Reading a minibinder interface on a general stress protein

The binder covers a patch made of a short helix rich in aromatic residues, the loops on either side of it, and a neighboring stretch of beta strands. The target is a general stress protein from Hyphomicrobiales with an FMN-binding split barrel domain, and the binder is a helical protein of 75 residues.

Target sequence: MTASDPEKAWKIAENTRACFFSVSGHQMPMSAIVRKDEGAIYFLTDANSEKVGEIQDDHTVQLSFADHSANDYLVVEGQAQVSNDREKIRELWSTFAQAWWDSPEDPNIRLISVSPNSAEFWDGPGSITASAKMLFAAVTGGRPDMGEKKHTGM

Starting binder: MSKIEKLIQLLQDYIDGKSDLTDEEVIEIMKELAEIIKEPKFERAVKLAIKYPEDLNEIAEAFVIIYMQYKANNN

The target's helix presents T95, F96, Q98, A99 and W100, flanked by S94, W101 and D102. Its strands contribute A18 and P29 to S31, with R17 on an adjoining loop and S69 on another helix. The binder meets this surface mainly with its third and fourth helices. All structures and binding changes here are computed, and none is measured at the bench. Each variant is compared with the reference, the best design so far, and mutations always refer to the binder.

The first variant is R44N, on helix 3. This arginine hydrogen-bonds to the target backbone at Q98, A99 and W101, lies against A99, and forms a salt bridge with D102. The calculation strongly disfavors the change and cannot place the binder reliably. Asparagine is short and neutral, so it probably can neither reach that backbone nor pair with the aspartate.

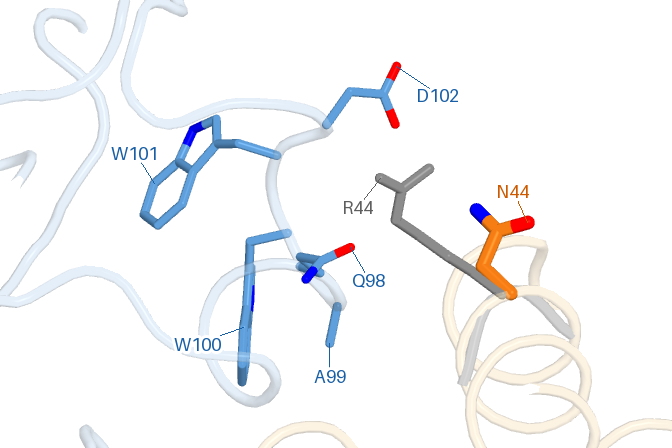
R44N overlaid on the reference pose near Q98 to D102, with the old side chain gray, the new one orange and target residues blue. Throughout, dashed lines are the polar contacts of just the one model drawn; the text counts only contacts that most of the models share.

R44I/E61N/A62G changes the same arginine and two residues of helix 4: E61, which pairs with the target's R17 and touches F96, and A62, which sits against F96 and W100. This is a much poorer predicted binder, with no dependable pose. Two salt bridges are removed and glycine may loosen the helix, but these effects cannot be separated.

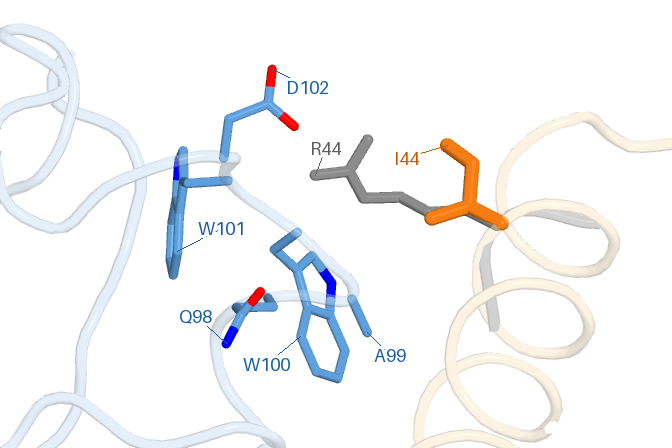
R44I overlaid on the reference pose beside target residues Q98 to D102.

I65M alters a helix 4 residue that touches the target's A18, F96 and W100. It is predicted to bind far better and becomes the reference. Methionine keeps those contacts and adds P29, M30 and S31. Elsewhere, the binder's A72 now meets P29, while its D16 leaves the target's S69. The longer, unbranched side chain seems to fill the space between the aromatic helix and the strands.

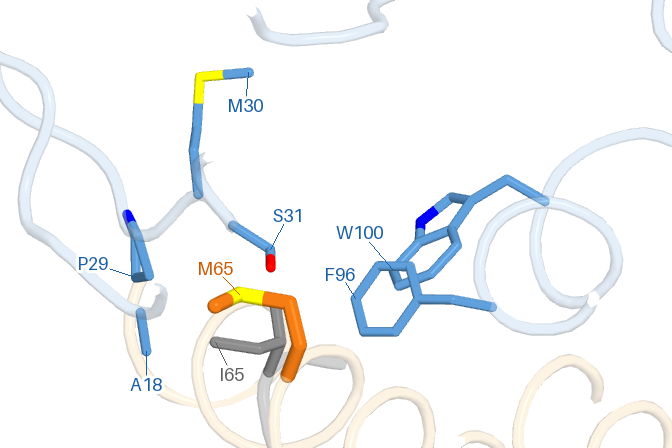
I65M among target residues A18, P29, M30, S31, F96 and W100.

M65K puts lysine in place of the methionine spanning that space. This is expected to hurt badly, and the binding mode becomes uncertain. Lysine is also long and flexible, so the likely problem is its charge, in a largely nonpolar site close to the target's R17.

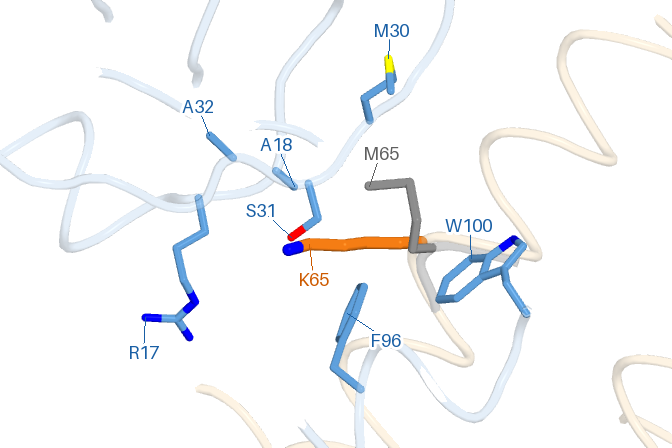
M65K overlaid on the reference pose near the target's R17, A18, M30, F96 and W100.

K41L/E61D/M65I replaces a helix 3 lysine lying against W100, shortens the partner of R17, and restores isoleucine between the target's helix and strands. The variant is heavily disfavored and yields no trustworthy pose. Losing methionine probably gives back the earlier gain, and the other two mutations may add to the cost.

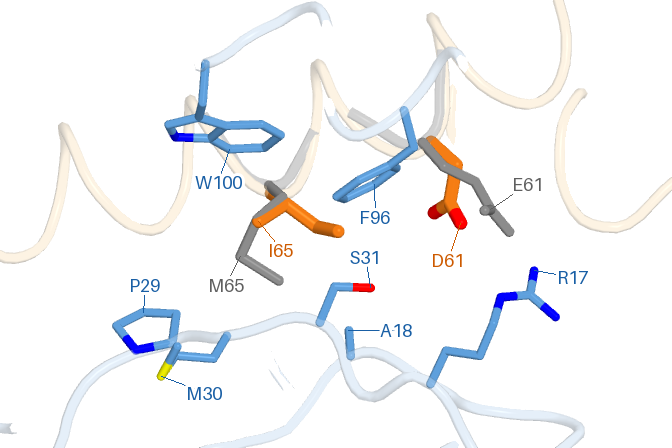
M65I and E61D overlaid on the reference pose near the target's R17, P29, F96 and W100.

In R44Y/I59L/A62S, the arginine that pairs with D102 changes along with I59, which touches T95, and the alanine beside F96 and W100. Predicted binding is far worse, and the binder has no well-defined position. Tyrosine cannot supply arginine's charge, which could be explanation enough, although the other changes are not tested alone.

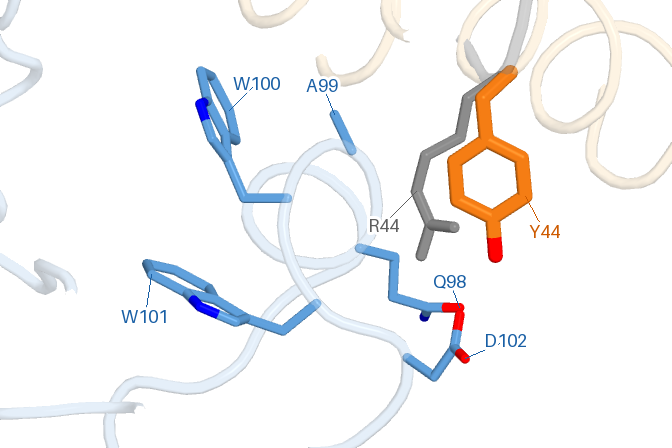
R44Y overlaid on the reference pose beside target residues Q98 to D102.

M65F offers an aromatic ring where methionine touches the strands, F96 and W100. It is predicted to destabilize the complex greatly, leaving the pose in doubt. Hydrophobicity alone appears insufficient here, and a broad, rigid ring may not fit where methionine can bend.

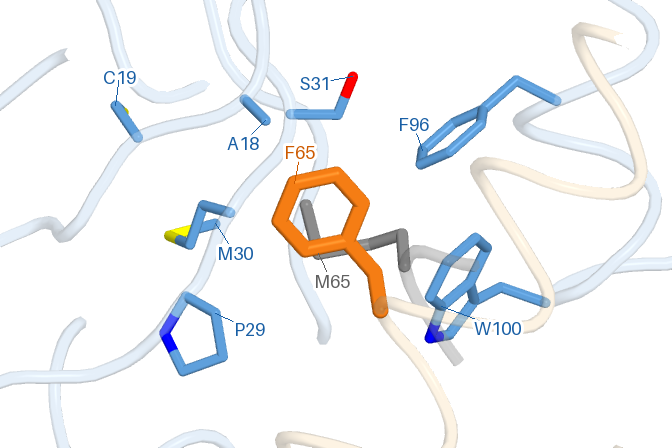
M65F with the target's A18, P29, M30, S31, F96 and W100.

K41H changes only the lysine lying against W100. The calculation favors it, and it joins M65 in the reference. Histidine touches the same tryptophan, so the contacts do not explain the gain, though a flat ring may suit the indole better than a mobile, charged chain.

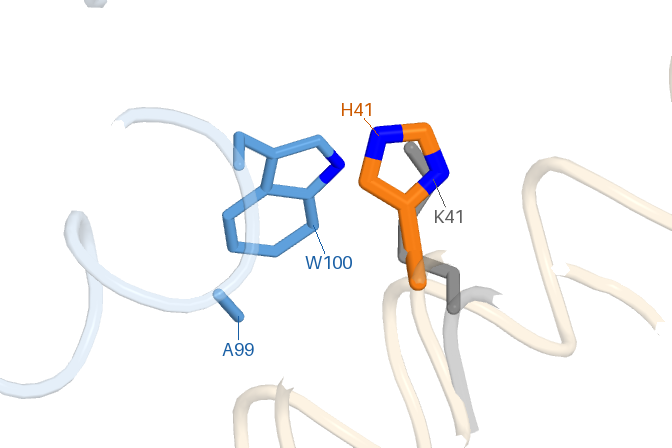
K41H next to the target's A99 and W100.

A62L enlarges the small residue facing F96 and W100. The result is a much poorer predicted binder. Leucine keeps both neighbors and adds A99, and the binder's Y52 now rests on T95 while D55 and I59 reach F96. However, D55 loses its hold on T95, hydrogen bond included, and E58 loses its hydrogen bond to S94. The extra bulk probably shifts the binder on the target helix, so more contact need not mean a better fit.

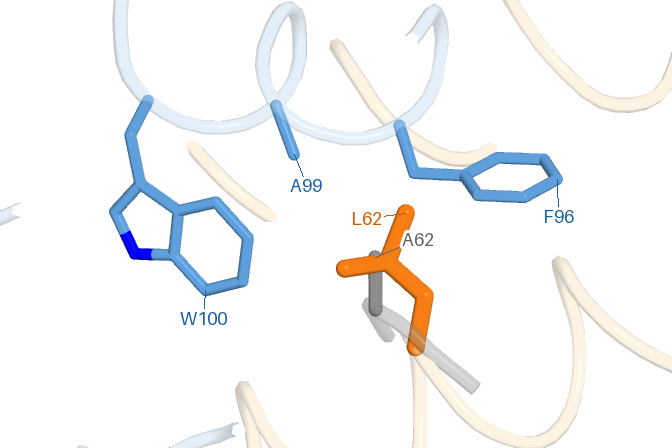
A62L against the target's F96, A99 and W100.

D55L/E61Q/A72P changes the loop aspartate that hydrogen-bonds to T95, the glutamate paired with R17, and the alanine touching P29. Together they are expected to hurt severely, and no reliable complex emerges. Leucine cannot make the hydrogen bond, glutamine lacks the charge, and proline may distort the end of helix 4. Any of these could contribute.

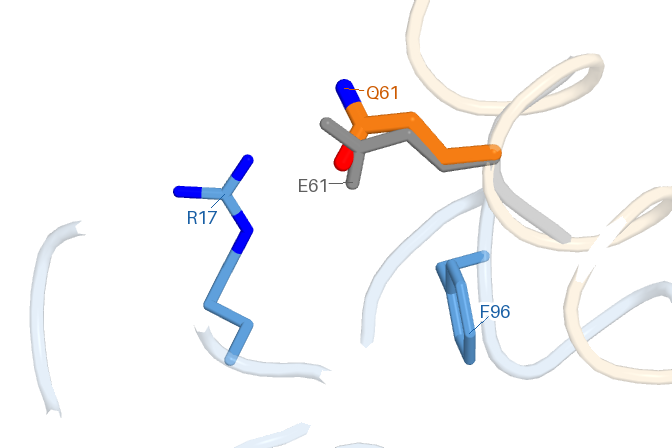
E61Q overlaid on the reference pose near the target's R17 and F96.

R44M/E58R/E61Y replaces the partners of D102 and R17, together with E58, which hydrogen-bonds to the target's S94 and to the backbone of T95 and F96. The calculation disfavors this by a wide margin and settles on no convincing pose. Glutamate is well suited to accepting hydrogen bonds from exposed backbone at the start of a helix, whereas arginine is a donor. With both salt bridges also gone, no single cause can be assigned.

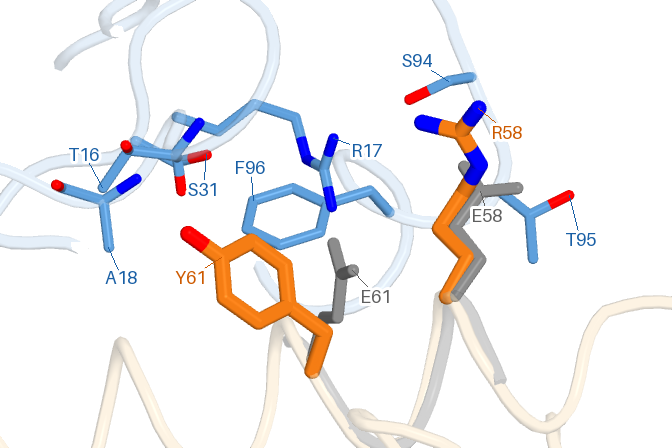
E58R and E61Y overlaid on the reference pose near the target's R17, S94, T95 and F96.

H41K/E61Q/Y67F returns lysine to the position beside W100, neutralizes the partner of R17, and changes a tyrosine with no steady target contact. This variant is predicted to bind worse. K41 still touches W100, F67 makes no steady contact either, and Q61 stays against F96 but holds R17 with a hydrogen bond in place of the salt bridge. Undoing the histidine gain may account for the loss, so the cost of glutamine itself is unclear.

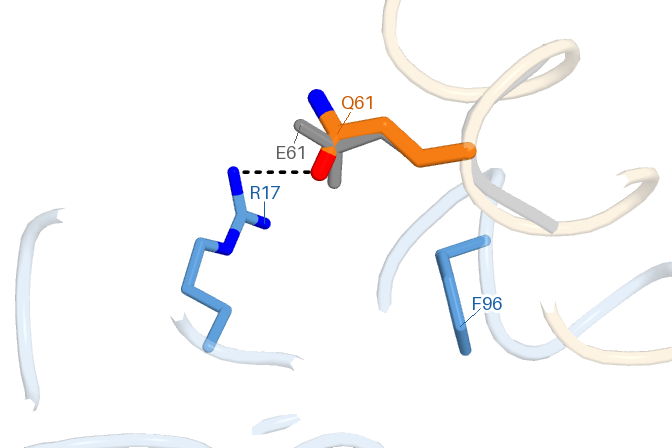
E61Q with the target's R17 and F96, the reference binder overlaid on the new pose.

A62R introduces arginine where alanine sits against F96 and W100. It is predicted to destabilize the complex sharply, and the binder's placement is unreliable. As with leucine, there is probably too little room, and here a charge would have to be buried as well.

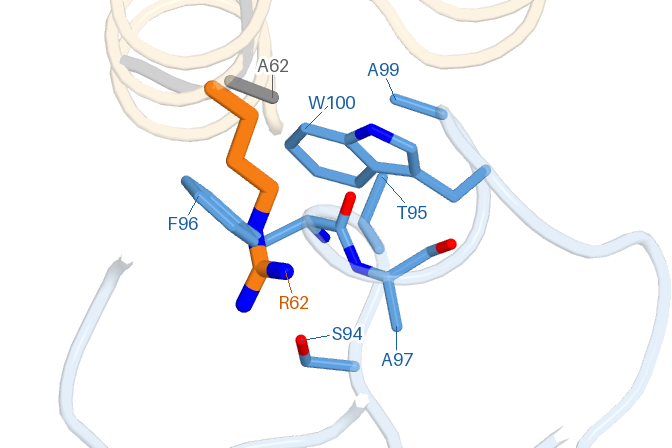
A62R overlaid on the reference pose near the target's T95, F96, A99 and W100.

L48H changes a helix 3 leucine that rests on the target's Q98 and A99. Binding is expected to suffer greatly, and the calculation finds no clear pose. A polar ring is probably a poor substitute in this small aliphatic contact.

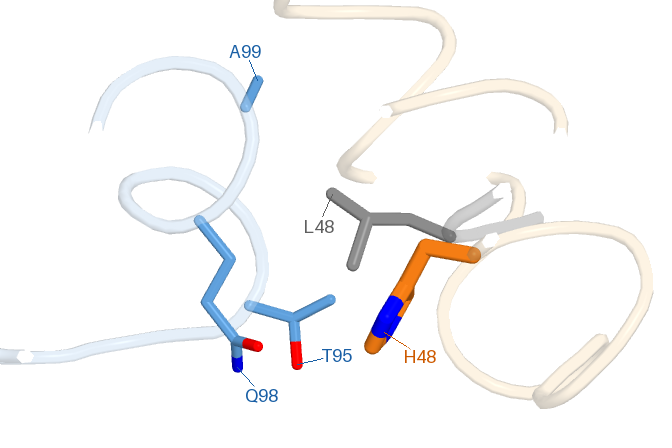
L48H overlaid on the reference pose near the target's T95, Q98 and A99.

L48F presents a nonpolar ring to the same Q98 and A99. It too is strongly disfavored, with the pose again uncertain. Since both rings fare poorly, leucine's size and shape seem to matter, beyond its hydrophobicity.

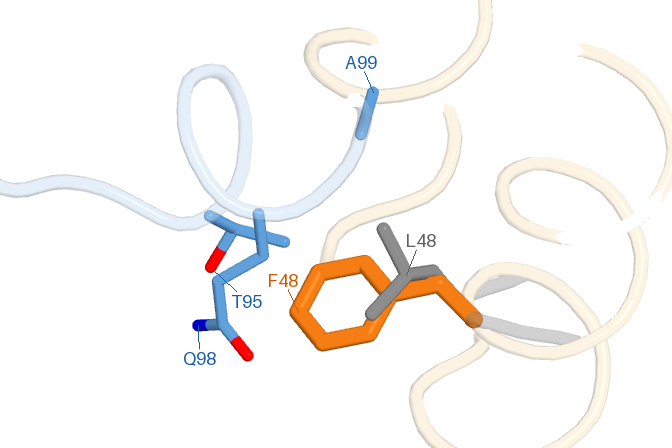
L48F overlaid on the reference pose near the target's T95, Q98 and A99.

I15V/Y52L/I59S trims three side chains. I15, on helix 1, has no steady target contact, the loop residue Y52 by now only grazes T95 and Q98, and I59 lies against T95. The combination is a better predicted binder and is carried forward. V15 brushes R17, L52 remains marginal, and S59 keeps only a light touch on T95. The binder's K18 gains a hydrogen bond to the target's S69, while E58 loses its bond to S94. These contacts do not clearly explain the gain, and no one mutation can take the credit.

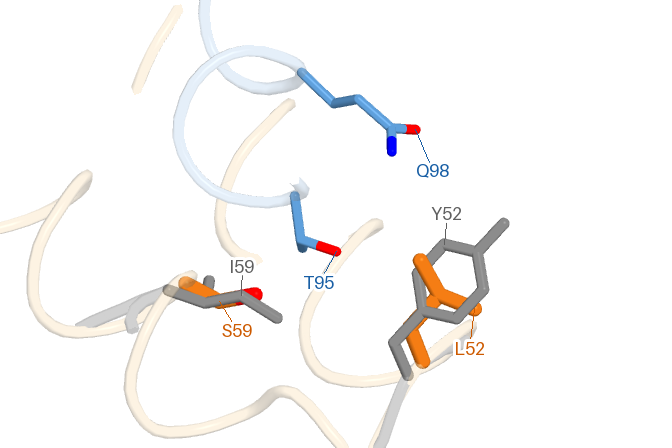
Y52L and I59S near the target's T95 and Q98.

That variant is the best of the run. It carries I15V/K41H/Y52L/I59S/I65M, has a confidently modelled interface, and is predicted to bind far better than the starting design.

Final binder: MSKIEKLIQLLQDYVDGKSDLTDEEVIEIMKELAEIIKEPHFERAVKLAIKLPEDLNESAEAFVMIYMQYKANNN

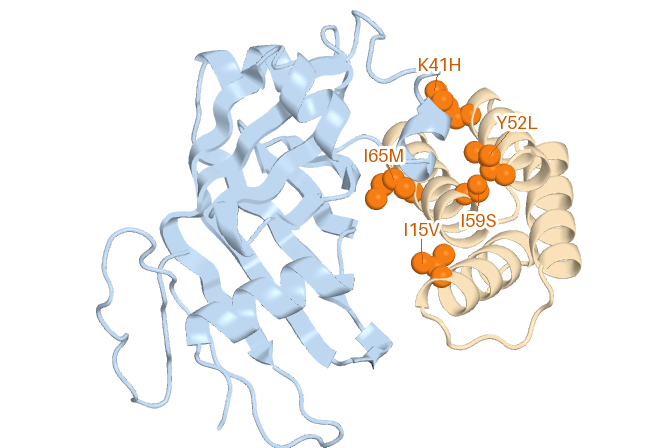
The final complex, with the target pale blue, the binder pale orange and the side chains that differ from the start as orange spheres.

The predictions favor a binder that fits closely around the target's F96 and W100 and secures both ends of their helix. At binder position 65 they favor methionine, which is nonpolar and flexible enough to reach the strand at P29 to S31, over isoleucine, lysine or phenylalanine. They prefer small alanine at 62, leucine at 48 against Q98 and A99, and histidine over lysine at 41 beside W100. I66 adds contact with W100, and M68, Q69 and A72 gather around P29.

Among the polar contacts, the case is clearest for R44, which binds the backbone at the helix end and pairs with D102. D55 at T95, E58 at the start of the helix and E61 at R17 also look worth keeping, though each changes only alongside other mutations. Smaller residues are accepted together at 15, 52 and 59. The calculations argue against bulk at 62, rings at 48, a positive charge or rigid ring at 65, and giving up the arginine at 44.